The binder covers a mostly helical surface of an XRE family transcriptional regulator from Alphaproteobacteria, where a patch of alanine and valine lies among polar and charged side chains. All structures and effects on binding described here are computed, and none has been measured.

Target sequence: MDLRRTFAANVVKLRAERGISQEELAHLAEINRSYLSDLETGKTYVGLEIMGKIADVLGVEGADLLKKIKPSPKRK

Starting minibinder, 79 residues: MSDEEVERLLYEFGELSKAYRNGEDVDFSEIFDIGLDIVEEAERRGAKDMDAVYEILDQALAGKELKKLVNELLEVLSQ

Structure prediction before any mutation:
């Protein structure tokens, strides 16, 4: 089961694309940086409330954070 | 793993990140997995400043100079 890793990779991918550091994301989402580090390394499961906060900061839906990772699509 | 292997991983991490930012066909999961390998090695060594490890990886993702970051990583891992 790769859901923890999938979530972690999506968070890192999306914040990297937006130029947001791990510290900045923790601050903006109002979550503990240590907890975010655990989420971003797949060490723990995200709860629905925290997933919603992260999704809001990143400008996506919570379900988008669980989608399989792909290279950035080019607009066509 | 050896210090030389850690160095190689961070260089690969940074080069794939650069390719990804430039729109090349890089699977971000490859970048992410290398980052996890570095984090896990730092934890295996008992690194005292894991925040510095995460910051070094973030700077490598952002395209900062890798030679400097490798030196910083190896220093953090030796403490």
């Amino acid at each position: 089961m790769d859901l923890r890793r999938t979530f972690a990779a999506n968070v890192v991918k999306l914040r990297a694309e937006r130029g947001i550091s791990q510290e900045e994301l923790a601050h903006l989402a109002e979550i503990n940086r240590s907890y975010l580090s655990d989420l971003e390394t797949g060490k723990t499961y995200v709860g629905l409330e925290i997933m919603g906060k992260i999704a809001d900061v990143l400008g996506v839906e919570g379900a988008d954070l669980l989608k399989k990772i792909k290279p950035s699509p080019k607009r066509k | 793993m050896s210090d030389e292997e850690v160095e190689r991983l961070l260089y690969e991490f940074g080069e794939l990140s650069k390719a990804y930012r430039n729109g090349e066909d890089v699977d971000f999961s490859e970048i992410f997995d290398i980052g996890l390998d570095i984090v896990e090695e730092a934890e295996r060594r008992g690194a005292k400043d894991m925040d510095a490890v995460y910051e070094i990886l973030d700077q490598a993702l952002a395209g900062k100079e890798l030679k400097k970051l490798v030196n910083e990583l190896l220093e953090v891992l030796s403490q």

Each trial makes substitutions in the parent sequence, meaning the best binder so far, and is compared with it.

## Trial 1: L36Y

Leu36, on binder helix 2, rests against target Thr41. With tyrosine in its place, predicted binding is reduced. The variant cannot be placed reliably on the target; one possibility is that the ring is too bulky for this site.

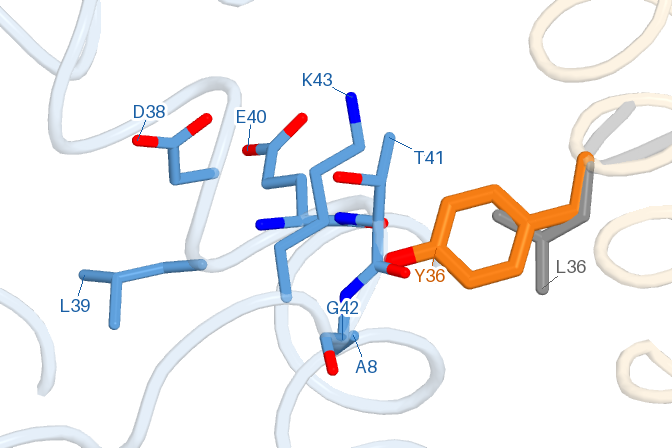
L36Y overlaid on the parent pose near target Glu40, Thr41 and Lys43, with the old side chain gray, the new one orange and target residues blue. Dashes in these pictures mark polar contacts in a single prediction; the description keeps to bonds found in a majority of the models.

## Trial 2: L36K and E43D

Lysine replaces Leu36 beside target Thr41, and aspartate shortens binder Glu43, which forms a salt bridge with target Lys43. The modelled interface deteriorates, leaving the binding mode uncertain. Either a charge at a packing site or the acid's shorter reach could be responsible.

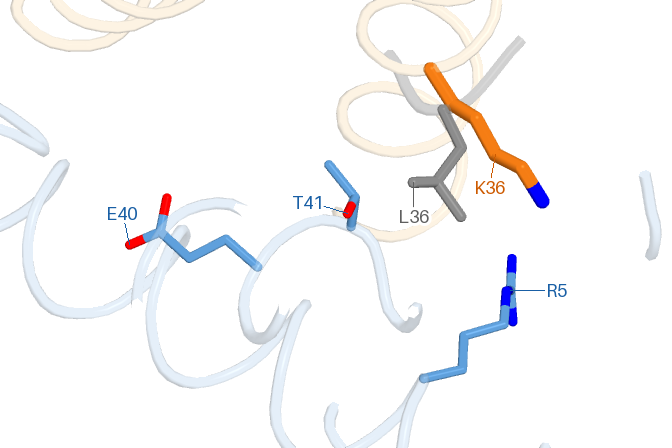
L36K with target Arg5, Glu40 and Thr41.

## Trial 3: F28Q and Y54T

Binder Phe28 on helix 2 lies against target Val12 and Lys13, while Tyr54 on helix 3 covers target Gln22, Ser37 and Thr41. Exchanging both for smaller polar residues reduces predicted binding. No dependable complex emerges, plausibly because aromatic packing is lost at one or both sites.

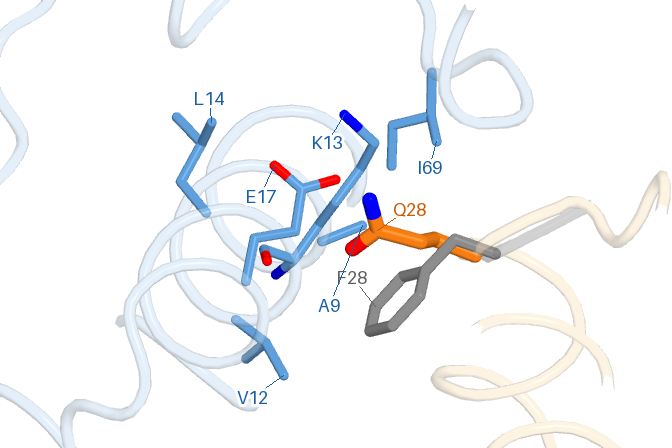
F28Q overlaid on the parent pose near target Val12, Lys13 and Ile69.

## Trial 4: Y20L and L36K

Tyr20, on binder helix 1, contacts target Lys13 and hydrogen-bonds to target Glu17. It becomes leucine, while Leu36, next to target Thr41, becomes lysine. Predicted binding is reduced, and the new contacts are unresolved. Leucine cannot supply the hydrogen bond, although L36K, shared with trial 2, might account for the result alone.

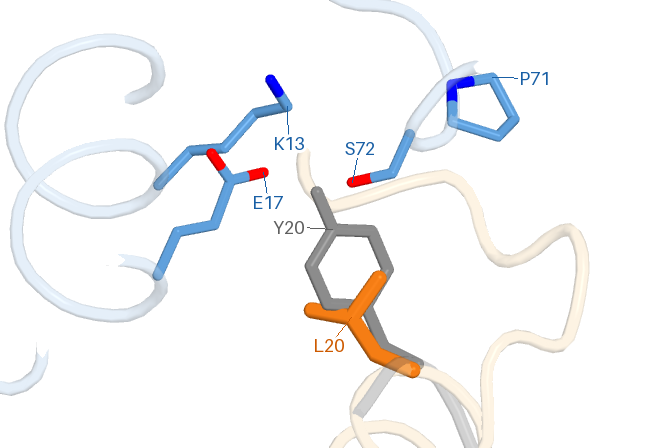
Y20L overlaid on the parent pose near target Lys13 and Glu17.

## Trial 5: Y20N and L36M

The same binder positions, facing target Lys13, Glu17 and Thr41, now receive asparagine and methionine. The modelled interface deteriorates, with no clear placement of the binder. Asparagine may be too short to reach target Glu17, or flexible methionine may fit less snugly than leucine.

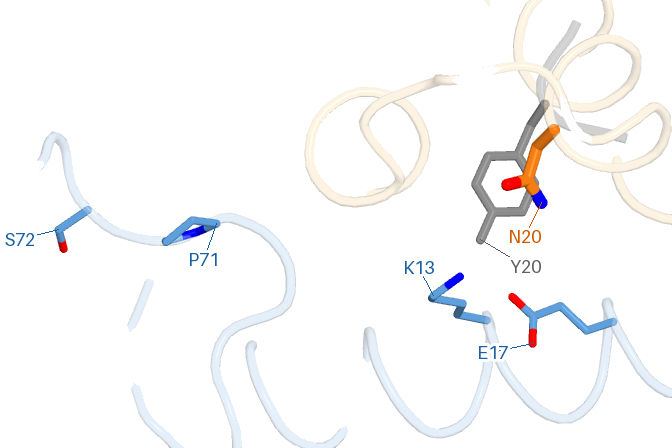
Y20N with target Lys13, Glu17, Pro71 and Ser72.

## Trial 6: F32Y and D51Y

Tyrosine replaces both Phe32, which reaches from helix 2 to target Arg5, Ala8, Ala9, Val12 and Glu40, and Asp51, which sits on helix 3 against target Arg33. The modelled interface improves greatly, and both substitutions enter the parent sequence.

Binder Tyr32 still covers the alanine and valine patch and adds a hydrogen bond to the backbone of target Glu40. Binder Tyr51 lies against target Arg33, and binder Leu61 gains contact with target Ala16. The new hydroxyl at 32 may anchor its ring, while a ring at 51 may offer arginine a broader surface; their contributions cannot be separated.

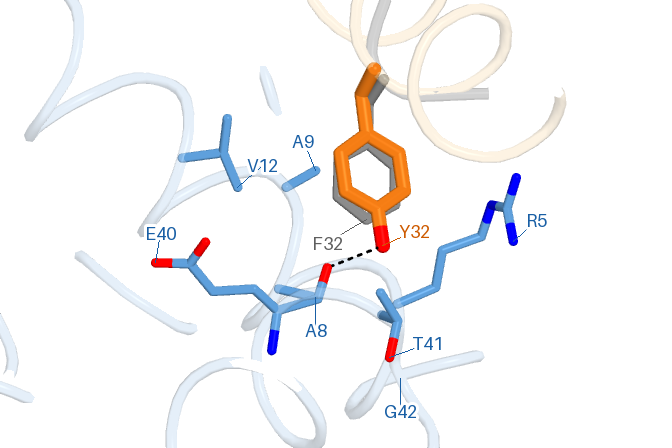
F32Y with target Ala8, Ala9, Val12 and Glu40.

## Trial 7: Y51Q and D58N

Glutamine replaces Tyr51 at target Arg33. Asparagine replaces Asp58 on helix 3, which forms a salt bridge with target Arg15, touches target Ser21 and hydrogen-bonds to the backbone of target Gln22. Predicted binding is sharply reduced.

Binder Gln51 only grazes target Arg33 and Ser37, and Asn58 is left with a hydrogen bond to target Arg15. The loss of ring packing and of charge pairing may both matter.

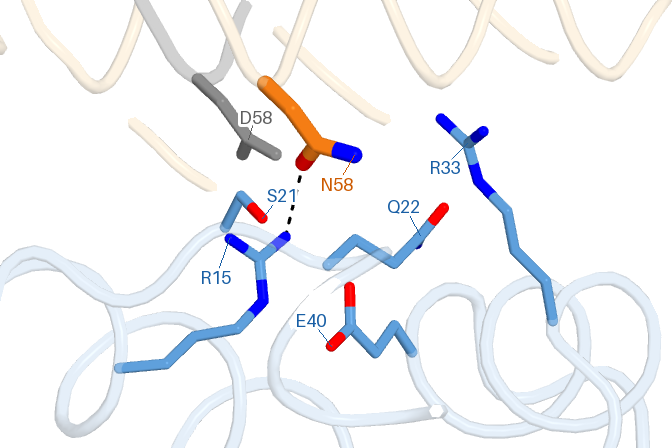
D58N with target Arg15, Ser21 and Gln22.

## Trial 8: Y51F and E55I

Binder Tyr51, against target Arg33, loses its hydroxyl, and isoleucine replaces Glu55, a helix 3 acid close to the similarly charged target Glu23. The modelled interface deteriorates markedly.

Binder Phe51 still meets target Arg33 and also Ser34, whereas Ile55 makes only marginal contact with that arginine. Since the ring stays engaged, a branched nonpolar residue in polar surroundings is the likelier problem.

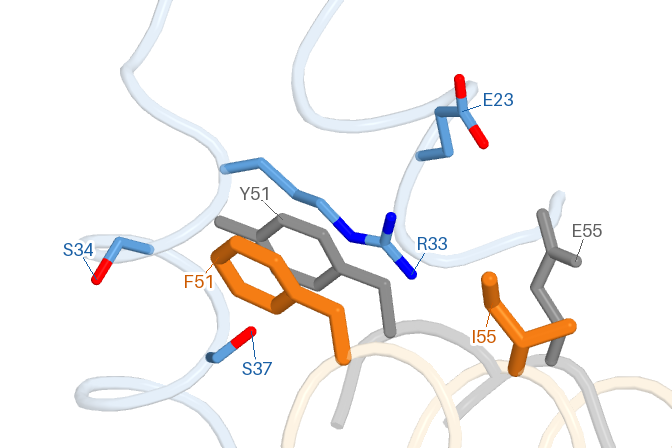
Y51F and E55I with target Glu23, Arg33 and Ser34.

## Trial 9: D25N and Y51A

Asp25, in a binder loop that brushes target Pro71, becomes asparagine, and Tyr51, against target Arg33, becomes alanine. Predicted binding is greatly reduced, and no reliable arrangement is found. Removing the ring seems a more probable cause than altering the peripheral loop.

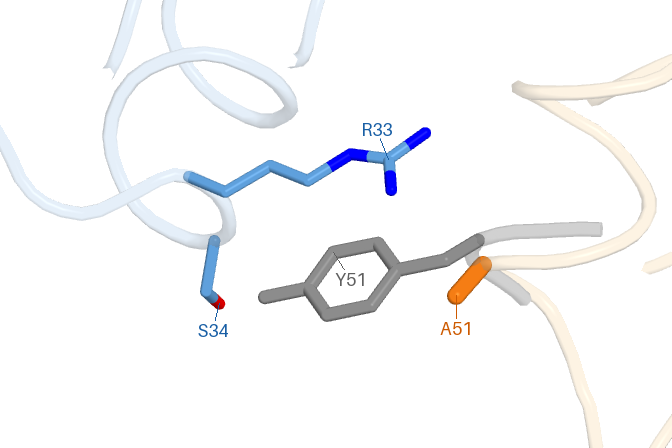
Y51A with target Arg33 and Ser34.

## Trial 10: L36W

Tryptophan takes over from Leu36 at target Thr41. This substitution alone makes the modelled interface deteriorate severely, and the binder's position becomes uncertain. Together with L36Y, the result suggests that the site has little room for a large aromatic side chain.

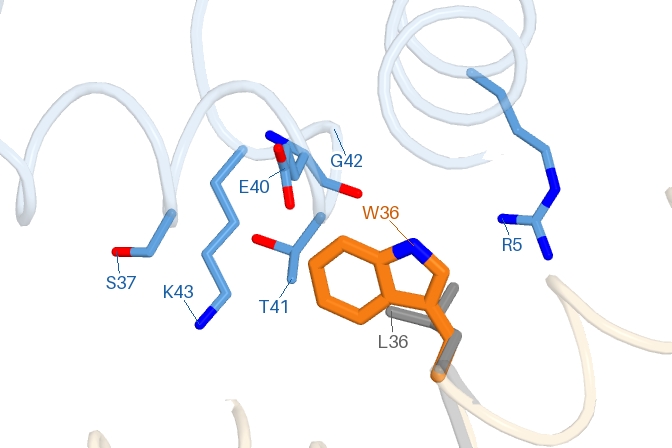
L36W overlaid on the parent pose near target Glu40, Thr41 and Gly42.

## Trial 11: F28Q

In the current parent sequence, Phe28 contacts target Val12, Lys13 and Ile69. Glutamine here strongly reduces predicted binding and yields no trustworthy complex. Unlike trial 3, this isolates position 28, where a polar amide is presumably a poor substitute for a ring against the target's aliphatic groups.

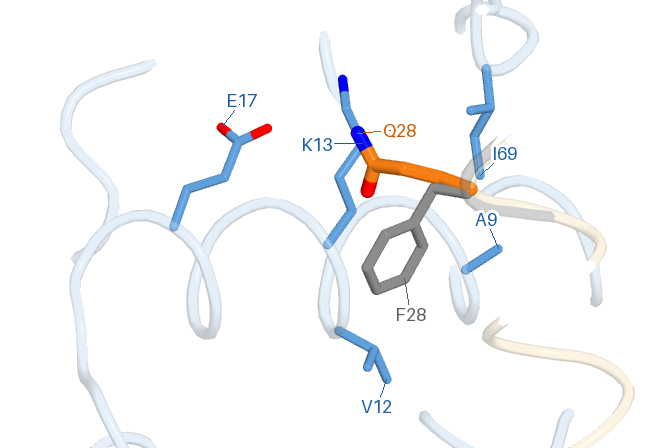
F28Q overlaid on the parent pose near target Ala9, Val12, Lys13 and Ile69.

## Trial 12: Y32E and Y54K

Glutamate replaces Tyr32, which covers target Ala8, Ala9 and Val12 and bonds to the target Glu40 backbone. Lysine replaces Tyr54 over target Gln22, Ser37 and Thr41. The modelled interface deteriorates sharply.

Neither new residue holds a stable contact, and the binder shifts. Its Tyr20 leaves target Lys13 and Glu17, and its Asp33 loses a salt bridge to target Arg5. Binder Tyr20 and Phe28 now meet target Ala16, while binder Arg21 meets target Glu17. One or both of the replaced rings therefore appear to hold the binder in register.

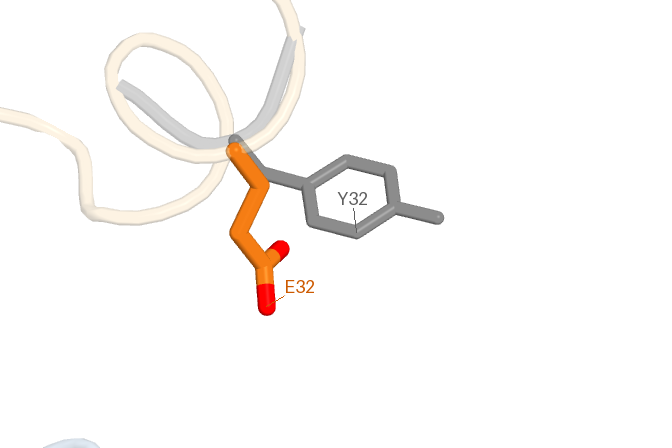
Y32E, with the parent binder overlaid on the variant's pose.

## Trial 13: F28I and Y54F

Isoleucine replaces Phe28 at target Val12, Lys13 and Ile69, and phenylalanine replaces Tyr54 at target Gln22, Ser37 and Thr41. Predicted binding is much reduced. With no well-defined complex, the contacts cannot show whether the missing ring at 28 or the missing hydroxyl at 54 is responsible.

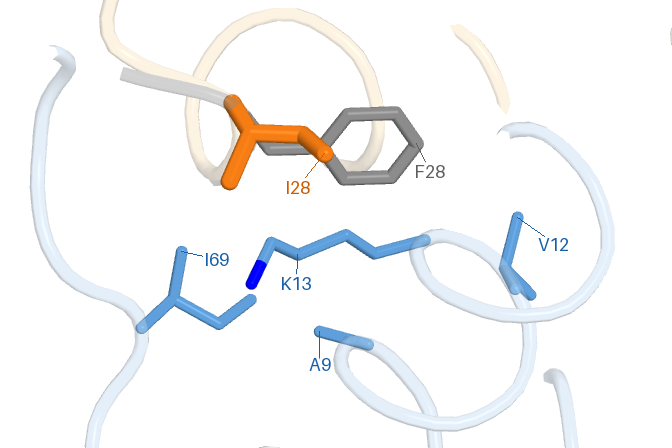
F28I overlaid on the parent pose near target Val12, Lys13 and Ile69.

## Trial 14: D27V and D58E

Binder loop residue Asp27, in faint contact with target Ile69, becomes valine. Asp58, which engages target Arg15, Ser21 and Gln22, lengthens to glutamate. The modelled interface deteriorates greatly, and its geometry is uncertain. Position 58 keeps its charge, so precise reach may matter there, though the loop substitution could also be at fault.

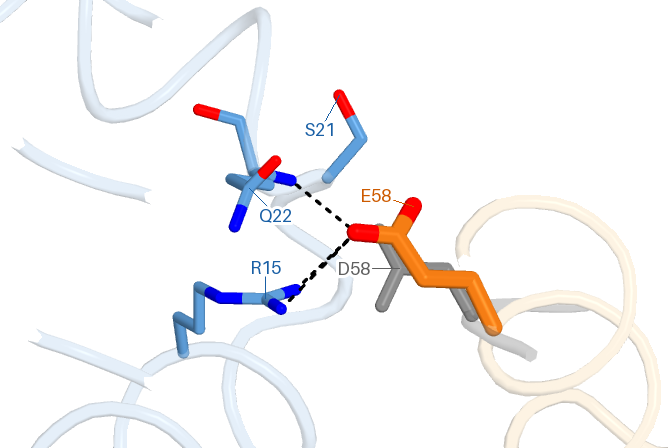
D58E with target Arg15, Ser21 and Gln22.

## Trial 15: Y51E and Y54K

Charged residues replace Tyr51, at target Arg33, and Tyr54, at target Gln22, Ser37 and Thr41. A large reduction in predicted binding follows. Binder Glu51 finds no lasting partner despite the nearby arginine, and Lys54 only hydrogen-bonds to target Ser37. Although polar, this surface seems to prefer broad rings to flexible charged chains.

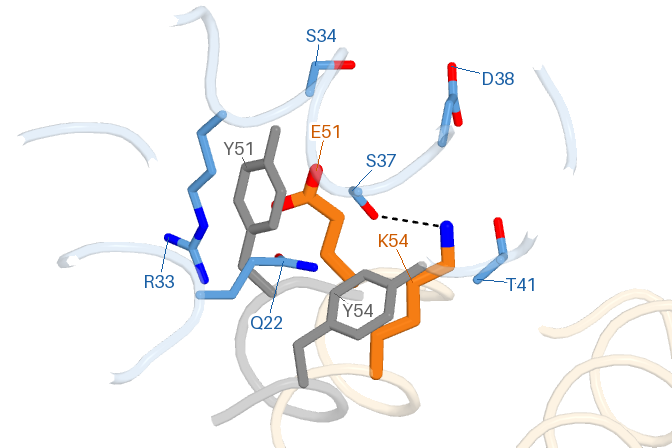
Y51E and Y54K with target Gln22, Arg33, Ser37 and Thr41.

## Trial 16: E55D

Binder Glu55, near the negative charge of target Glu23, is shortened by one methylene group. Predicted binding is improved, and E55D joins the parent sequence.

Asp55 remains close to target Glu23 but now forms a salt bridge with target Arg33, so the benefit probably reflects added attraction more than relieved repulsion. Binder Tyr51 also gains a hydrogen bond to the target Ser34 backbone, and binder Phe28 reaches target Ala16.

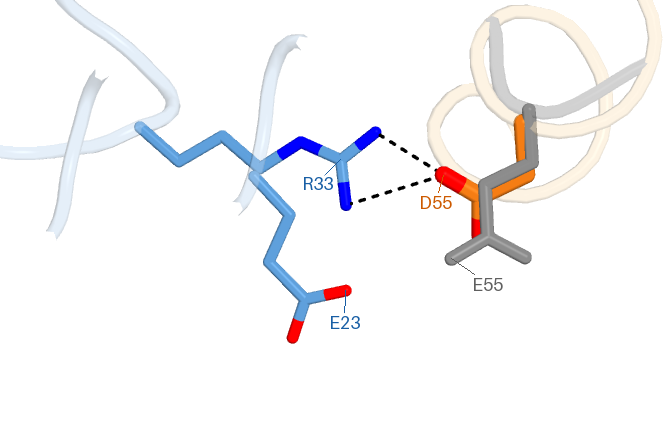
E55D with target Glu23 and Arg33.

## Trial 17: Y51F and Y54F

Phenylalanine replaces Tyr51, which contacts target Arg33 and bonds to the target Ser34 backbone, and Tyr54, which covers target Gln22, Ser37 and Thr41. Predicted binding is essentially unchanged, and the parent sequence keeps its tyrosines.

Both new rings lie against the same target residues, suggesting that the hydroxyls add little. This points toward E55I in trial 8 and F28I in trial 13 as the damaging substitutions, although the parent sequence differs there.

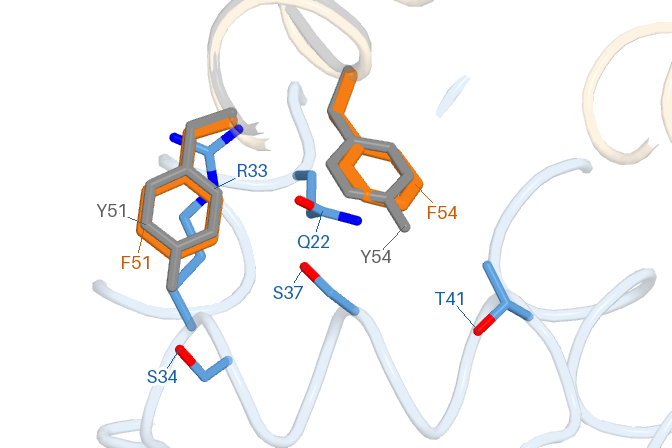
Y51F and Y54F with target Gln22, Arg33, Ser34 and Ser37.

## Trial 18: Y32I and L36A

Binder Tyr32, lying on target Arg5, Ala8, Ala9 and Val12 and bonded to the target Glu40 backbone, becomes isoleucine. Leu36, at target Thr41, becomes alanine. The modelled interface deteriorates severely, with no convincing binding mode. The smaller side chains may leave gaps between helix 2 and the target, and isoleucine cannot make the hydrogen bond.

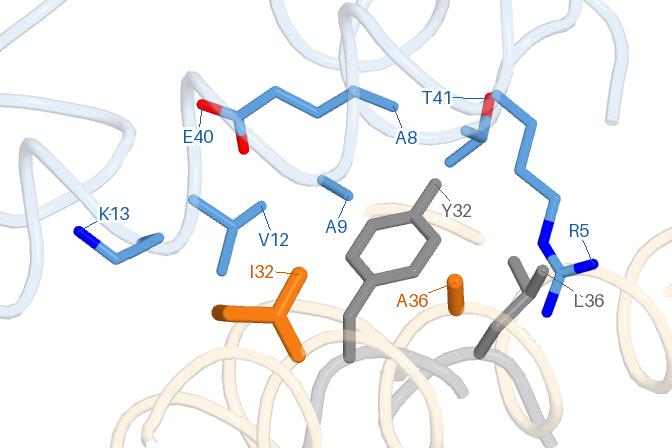
Y32I and L36A with target Ala8, Ala9, Val12, Glu40 and Thr41.

## Trial 19: S29M and L61F

Ser29 on binder helix 2, which scarcely reaches target Arg5 and Ile69, becomes methionine. Leu61 on helix 3, against target Ala16, becomes phenylalanine. The modelled interface improves, and both substitutions are kept.

Met29 settles against target Ala9 and Ile69, while Phe61 maintains the contact with target Ala16. The backbone of binder Tyr51 gains a hydrogen bond to target Arg33, although binder Phe28 and Asp58 lose their respective contacts with target Ala16 and Ser21. Fuller nonpolar coverage is a plausible explanation, but neither substitution is tested alone.

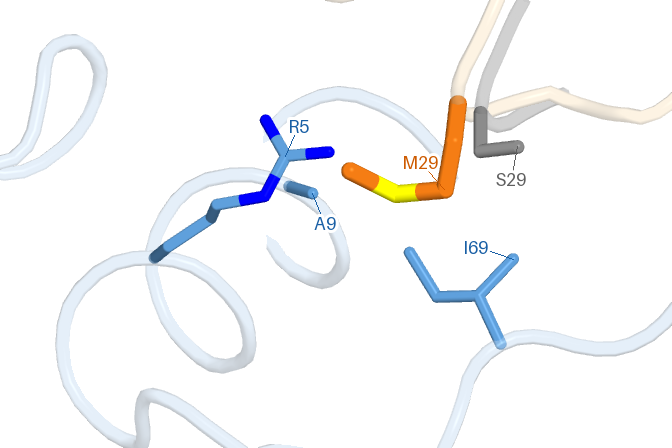
S29M with target Arg5, Ala9 and Ile69.

## What the predictions favor

The best design is the trial 19 variant, which carries S29M, F32Y, D51Y, E55D and L61F and has greatly improved predicted binding relative to the start.

Final sequence: MSDEEVERLLYEFGELSKAYRNGEDVDFMEIYDIGLDIVEEAERRGAKDMYAVYDILDQAFAGKELKKLVNELLEVLSQ

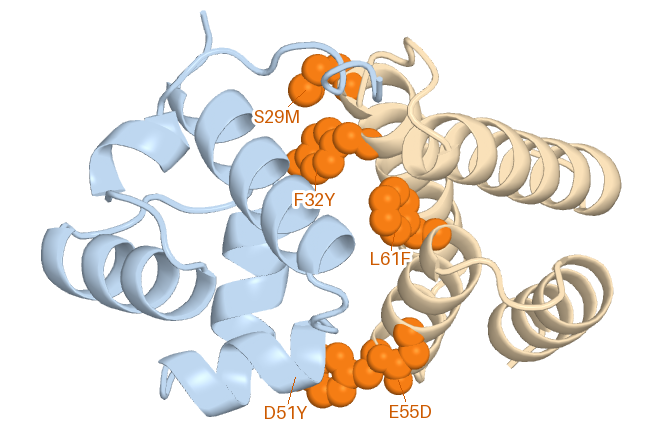
The final complex, with the target pale blue, the binder pale orange and side chains that differ from the start as orange spheres.

On binder helix 2, the predictions favor aromatic coverage of the target's alanine and valine patch, with phenylalanine at 28 and a tyrosine at 32 that also bonds to the target Glu40 backbone. Leucine suits position 36 against target Thr41. Methionine at 29 and, on helix 3, phenylalanine at 61 are favored as a pair.

Helix 3 does best with rings at 51 and 54, either tyrosine or phenylalanine, and with aspartates at 55 and 58 to pair with target Arg33 and Arg15. Binder Tyr20, Asp33 and Glu43 retain polar links to target Glu17, Arg5 and Lys43, respectively, though their individual importance is untested.

The predictions argue most directly against large aromatics at binder position 36 and glutamine at 28. Paired substitutions also caution against small or charged replacements for the interface rings, isoleucine at 55, and any change to the charge or length of Asp58.